# Minibinder designs against a DUF4123 domain-containing protein

The target was a DUF4123 domain-containing protein from Alphaproteobacteria.

Target sequence: MSVSEAWIGDCHLKEIDGQRECRCQVAVWADGFDVFHARLMEHLEAQGLNLLWVEEGLSASHYLRRHRDQQSQIGVLARAVHGGHPVELGPVNFQNVGIGPEAEQNYLAYDDIADPSPLDDQFGVWPVKNVPDMLLDPLFGQLEPENSEIAQDGDVSRGPVMRTYAIIDAAKLQSGFDEIAECGLPCRCLFKGQAAQDLKDVAPYLLELDPSADMTRRLLTYNPKLPESMTTAHLWHKEPGIYIRSCIGFEDIWRHFRKFVRIQDESGKWFYFRFWEPSVLSQLPDILAPENGKLFFARDLTFVVLTANPNAGRIIRRV

Starting binder sequence: MALTKEEIMREFFTEDPDDGKLSPEQIKQLKRPSEPSKVTEEQLHAAFKEMLRKITFDDSDDD

Computed backbone of the complex, before any changes:
């Protein structure tokens, strides 16, 4: 049996009909976090505020153990709530949300890929395809050669060779790292140090793709007649990773992406940053500050985002 | 929906603890399957502004 008591939280809020964000300490009469959250949301909506998240939503006794210097102000909030008055807000502090790098976010350009459907079982098809037709150019197309000027070695027909890389999440594979190690393509783990061994079956791996390779066909195949877990045959539906087009060689691409596998916040905590998930990558342009976005989305890189959602494919590049 | 900062951050990150020893739960977070986000764009934007105002990438080459 749960007993109701005062719960305290540091809330991050936004005006429902406006753009201002604000912060507020709150007290809520609740028997657990779920009731705390539900009562808080209802109260805030009546005040024209949308609850974004709660920091340190704890019973008052737990909260005060972590914040002994706040006993007076938390005591006032906690004593204000009970069954007949279940929510009490502290002072609402509006933040300056107008400082946005919106103008600098135009450093990226986007193209949509028309109808990027995966390959199926290809029954009765000969020759068997490794790449869906609509993905041949986005994933394996080549740049036009220089027009009329002879290069230093005299070969006017030569253009830059565009390579195709994938960052594949071993966690999406039934047999983890073994499926990557056995694919026959150049590959390296992006994790550093001991983590590369300890987490090998959940780590991201850089691969250099070949349009004739079996792994390329597996990545771009969804066969609904097979079990979804049979990743040795098809991978599209697992959203196994992201794709990169570049003229840059494997080692430099590997060095580039290894820098971003972990980030450190202002408090000094480290996080594994899962940018190799297509749903994460697709949101980064809107979220990263432009200075960090320009480091990640480097000029020599073109990103191809493919998800399990049919008809949803996107190309992201620097302008 | 019941959202803490930790729940929002799980959409993009898994904390790497100070002692370098991931718990079974953190390893499970790295294995999570793709699924529709439960988090609104407003929640994601605010959480990332808070976290990513001044981030540091890991430039070490000690592999």

All structures, and all judgments of how a change affected binding, came from computation rather than measurement.

1. D16I was predicted to bind far more tightly than the starting design and became the parent. In a binder loop, Asp16 had formed a salt bridge with the target's Arg262 and lain against Trp270 and Tyr272. Isoleucine gave up the charge pair but touched all of those residues, added Phe271 and kept the backbone hydrogen bond to Trp270. A branched hydrocarbon probably suited this largely aromatic patch better than a carboxylate, which is costly to shield from water.

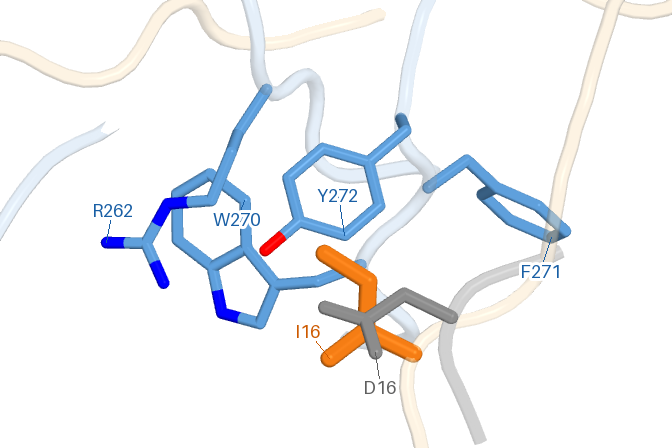
D16I beside the target's Arg262, Trp270, Phe271 and Tyr272, with the old side chain gray, the new one orange and target residues blue. Only one of the repeated predictions is pictured each time, with dashes for its possible hydrogen bonds; some don't hold up in repeat predictions, and the text doesn't count them.

2. E15Y left the modelled interaction about the same and was not kept. Glu15, on the binder's strand, had paired with the target's Lys269 and rested against Phe271. Tyrosine touched both without the salt bridge, so either the charge pair was worth little or the ring made up for it.

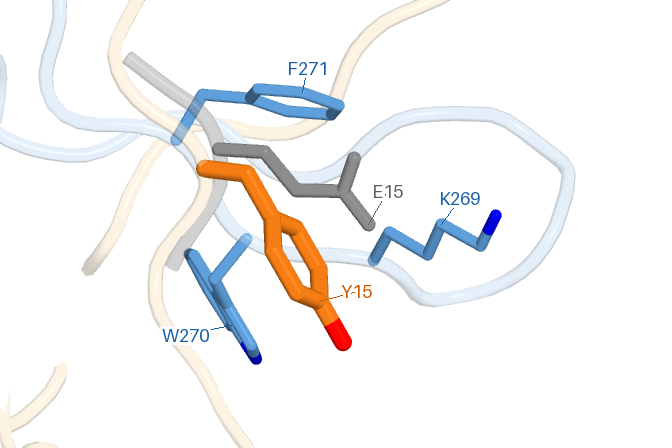
E15Y with the target's Lys269, Trp270 and Phe271.

3. With D63L, predicted binding hardly moved, and the parent stayed. The binder's last residue lost its salt bridge to the target's Arg258 but kept a backbone hydrogen bond to Gly193. The neighboring binder residue Asp62 picked up contacts with the target's Lys192 and Arg258, which may have compensated.

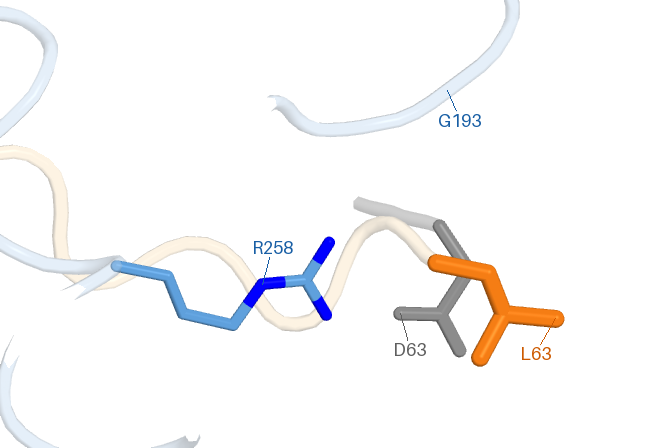
D63L near the target's Gly193 and Arg258.

4. A46E was predicted to weaken binding and was dropped. Ala46, in the binder's third helix, had sat against the target's Trp53. Glutamate kept that contact, reached the target's Leu52 and formed a salt bridge with Lys14, but it also came close to the target's Glu21. Repulsion between the acids, perhaps with the cost of placing a charge beside hydrophobic residues, appeared to outweigh the new pairing.

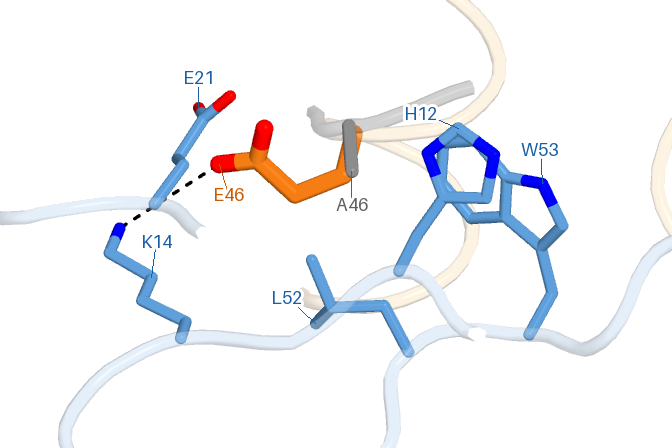
A46E among the target's His12, Lys14, Glu21, Leu52 and Trp53.

5. The calculation was indifferent to S60K, so serine remained. In the binder's tail, Ser60 had hydrogen-bonded to the target's Lys192 through both backbone and side chain. Lysine kept only the backbone bond, and the binder's Asp58 lost its own backbone bond to Lys192. Neither lost bond seemed essential.

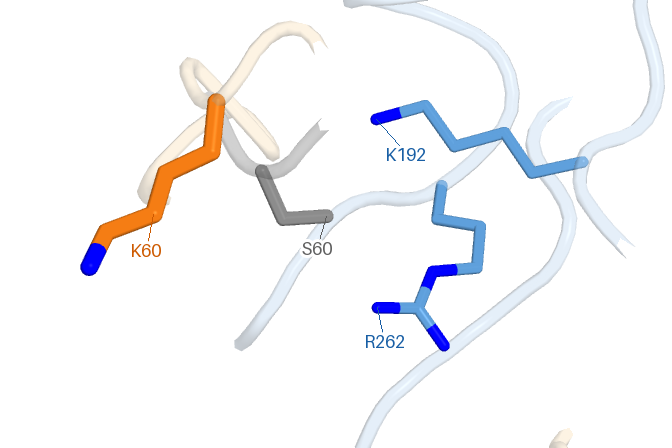
S60K with the target's Lys192 and Arg262.

6. D63Y was predicted to bind about as well as the parent and was set aside. Tyrosine lay against the target's Lys192, giving up both the Arg258 salt bridge and the Gly193 backbone bond. Together with D63L, this suggested that the end of the binder did not need an acid.

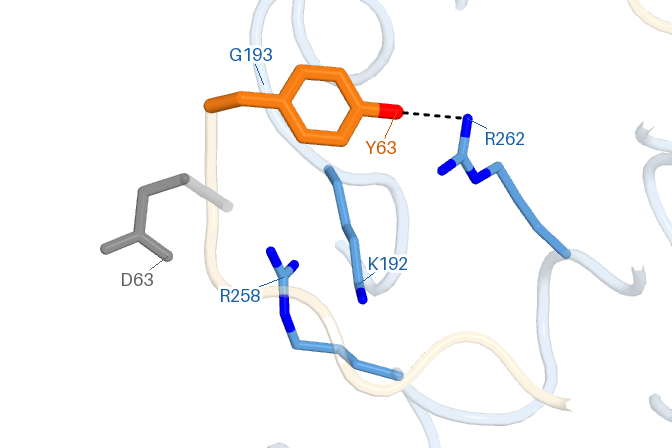
D63Y near the target's Lys192, Gly193, Arg258 and Arg262.

7. E15M made no appreciable difference to the modelled interaction and was not carried forward. Methionine preserved the contact with the target's Phe271 and lost the salt bridge to Lys269. Since it did not replace that pairing with another Lys269 contact, the charge at binder position 15 looked dispensable.

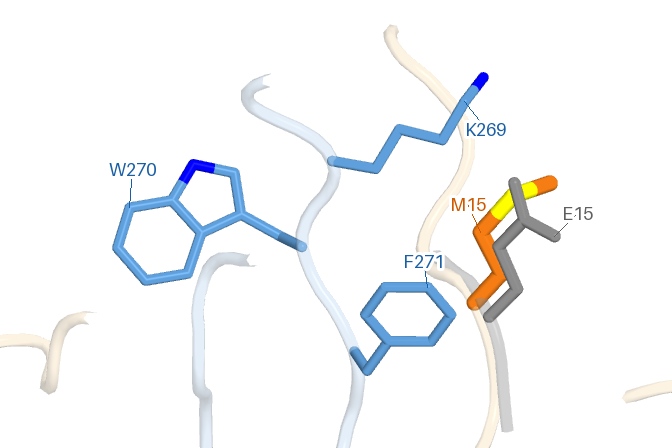
E15M beside the target's Lys269, Trp270 and Phe271.

8. The modelled interaction got stronger with F48M, and this design became the parent. In the binder's third helix, both phenylalanine and methionine met the target's Val280 and Ile287, so the local contacts did not explain the gain. A flexible chain may have fitted these aliphatic residues more easily than a rigid ring. Elsewhere, the binder's Phe57 gained contact with the target's Leu295, while the binder's Lys49 lost a salt bridge to the target's Glu21.

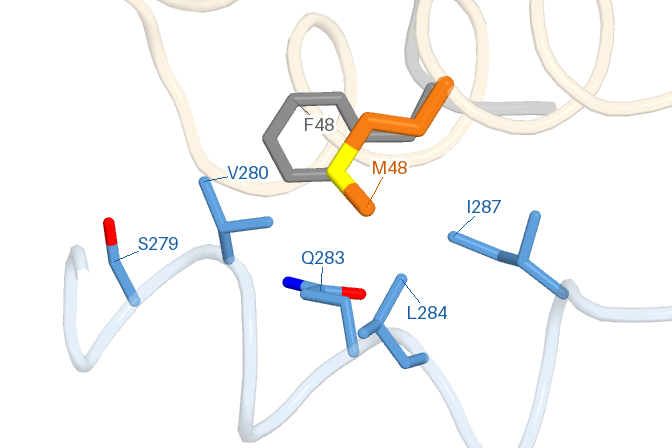
F48M among the target's Ser279, Val280, Gln283, Leu284 and Ile287.

9. D62K was neither favored nor disfavored by the calculation, and the parent was retained. Asp62, in the binder's tail, had made a backbone hydrogen bond to the target's Arg258. Lysine lost it and only grazed the target's Lys192. Tolerance of a reversed charge implied that this position contributed little.

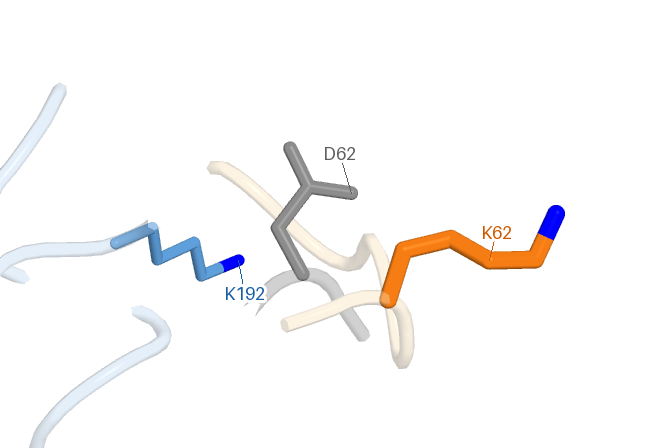
D62K near the target's Lys192.

10. D62Q left predicted binding essentially unchanged and was not adopted. Glutamine kept the backbone bond to the target's Arg258 and leaned on Lys192. Acidic, basic and neutral side chains had thus all served about equally at binder position 62.

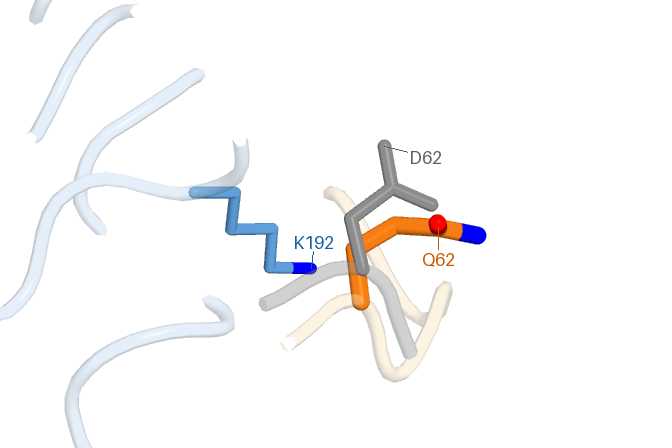
D62Q with the target's Lys192.

11. F13V was favored by the calculation and joined D16I+F48M in the parent. On the binder's strand, Phe13 had contacted the target's Ile263, Phe271 and Phe273. Valine no longer reached Ile263 but stayed against both rings. Its backbone hydrogen-bonded to the target's Arg274, while the binder's Glu11 lost such a bond. Removing the bulky ring may have let the strand settle more comfortably. The binder's Leu3 also came into contact with the target's Phe33 and His37.

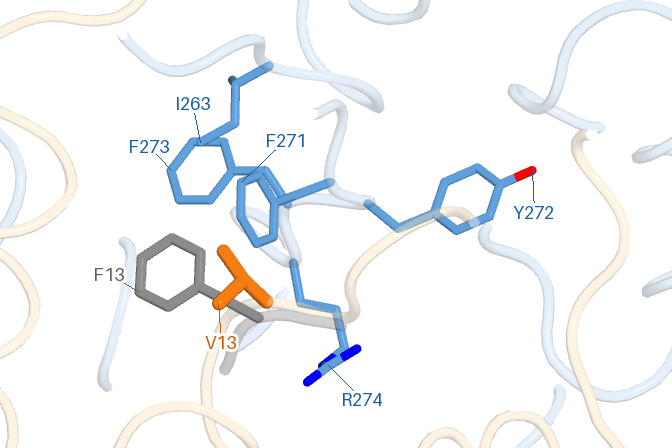
F13V with the target's Ile263, Phe271, Tyr272, Phe273 and Arg274.

12. E15G gave about the same predicted binding, and glutamate stayed. In this parent, Glu15 touched only the target's Phe271, and glycine merely brushed Lys269, Trp270 and Phe271. That the side chain could be removed altogether suggested that the strand relied on its backbone and on neighboring residues.

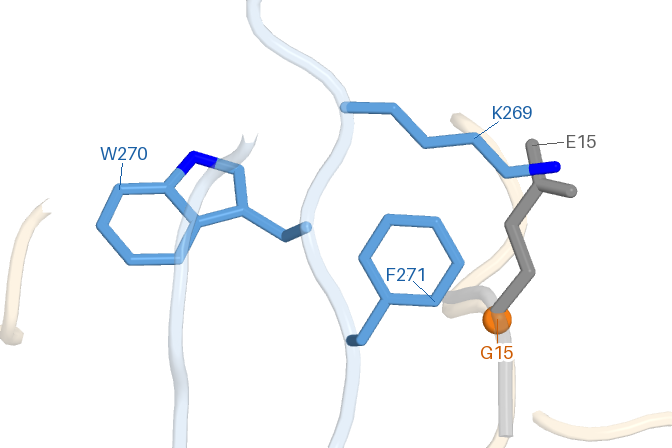
E15G near the target's Lys269, Trp270 and Phe271.

13. The modelled interaction held steady with F57W, which was not kept. Phe57, in the binder's tail, had occupied a site lined by the target's Phe260, Ile263, Asn292 and Leu295. Tryptophan lost Leu295, reached Phe273 and Leu288, and hydrogen-bonded to Asn292, while the binder's Ile55 lost its backbone bond to that residue. The site accepted a larger ring, but gains and losses apparently cancelled.

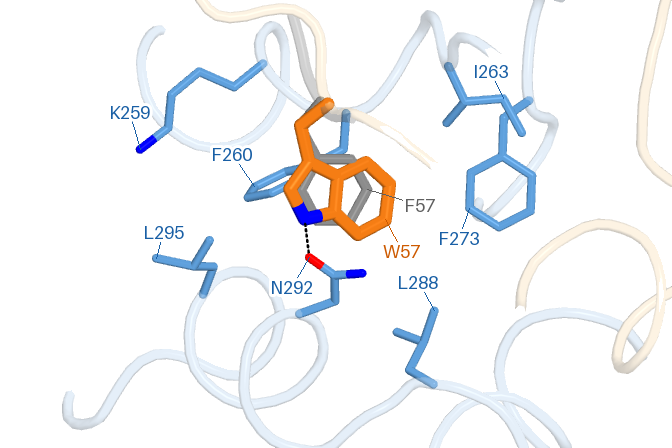
F57W among the target's Phe260, Ile263, Phe273, Leu288, Asn292 and Leu295.

14. R10L had no clear effect on predicted binding, leaving the parent in place. At this position in the binder's first helix, arginine and leucine each made a backbone hydrogen bond to the target's Arg274. A contact made through the main chain was probably insensitive to the swap.

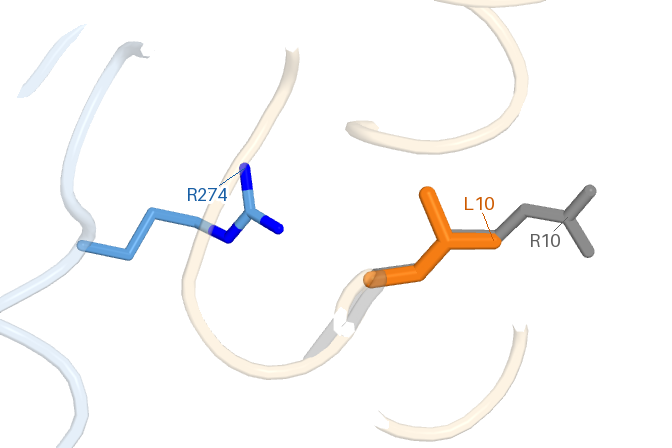
R10L beside the target's Arg274.

15. V13E was predicted to bind much like the parent, so valine was retained. Glutamate kept the contact with the target's Phe271 and the backbone bond to Arg274. It lost Phe273, which the binder's Phe12 now touched. Because a charged residue did as well as valine, the gain from F13V more likely came from removing phenylalanine than from valine's hydrophobicity. The contacts of the binder's Leu3 with the target's Phe33 and His37 also vanished without evident cost.

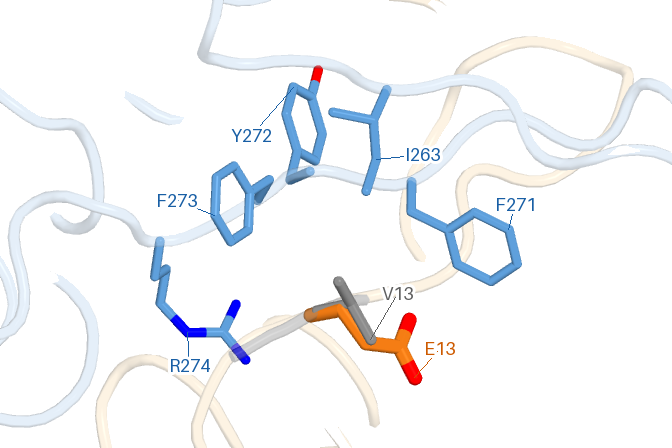
V13E with the target's Ile263, Phe271, Tyr272, Phe273 and Arg274.

16. With M51W the modelled interaction got weaker, and the change was discarded. Met51, in the binder's third helix, had rested on the target's Phe271, and tryptophan extended to Ile263 and Asp265 as well. Contacts shifted elsewhere: some formed, but the binder's Lys5, Ile27 and Arg32 lost their packing against the target's Glu55, Leu199 and Lys172, respectively. The large ring may have disturbed how the whole binder sat.

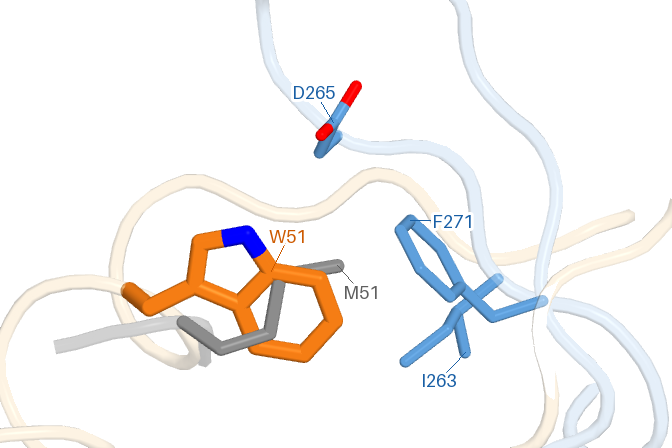
M51W beside the target's Ile263, Asp265 and Phe271.

17. E15Y, now made on D16I+F48M+F13V, was neutral in the calculation and was not kept. Tyrosine added contact with the target's Lys269 to the existing one with Phe271. As in design 2, an aromatic ring here brought no predicted advantage.

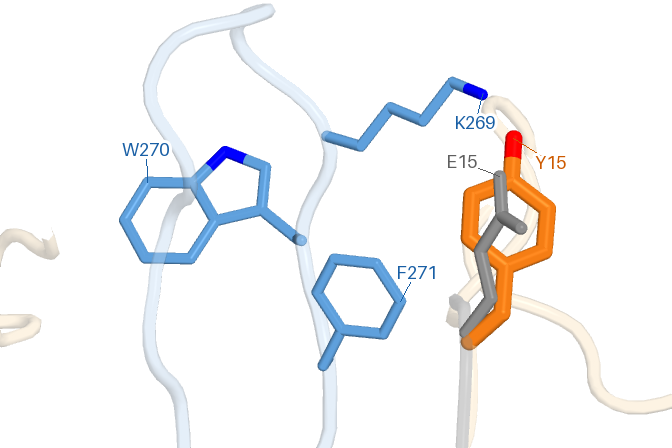
E15Y alongside the target's Lys269, Trp270 and Phe271.

The best design overall was design 11, D16I+F48M+F13V. It was predicted to bind far more tightly than the starting design, and its interface was modelled with confidence.

Final binder sequence: MALTKEEIMREFVTEIPDDGKLSPEQIKQLKRPSEPSKVTEEQLHAAMKEMLRKITFDDSDDD

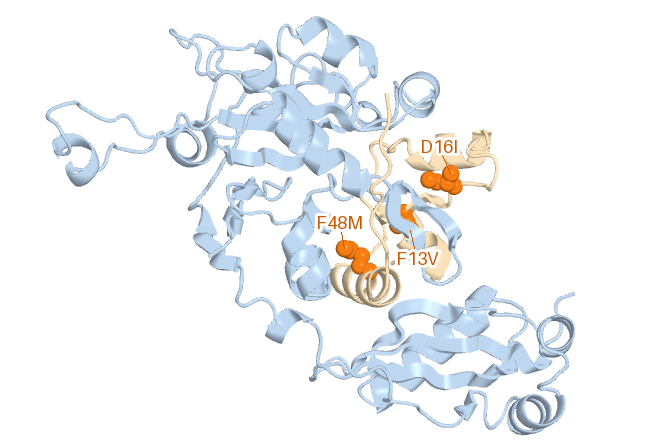
The whole final complex, with the target pale blue, the binder pale orange and the side chains changed by D16I+F48M+F13V as orange spheres.

The predictions favored a binder whose residues 12 to 16 ran along the target's Trp270 to Arg274, held by backbone hydrogen bonds. The largest gain came from hydrophobic isoleucine at binder position 16, even at the price of a salt bridge. Position 13 did better with valine or glutamate than with phenylalanine. In the binder's third helix, the calculation preferred flexible methionine to the aromatic residues tried at position 48, facing the target's Val280, Leu284 and Ile287, and at position 51, facing Phe271. It also preferred small, uncharged alanine to glutamate at position 46, against the target's Trp53.

Binder position 57 accepted either phenylalanine or tryptophan beside the target's Phe260 and Ile263. The binder's Asp58 paired with the target's Lys192 and Arg262, and the binder's Leu22, Ile27 and Leu30 covered the target's Leu199 and Val202, though those binder residues were never varied. Binder positions 10, 15, 60, 62 and 63 tolerated every change tried, with no predicted benefit. The predictions argued against an acid at binder positions 16 and 46 and against bulky rings at 13, 48 and 51, even where these offered a salt bridge or broader contact.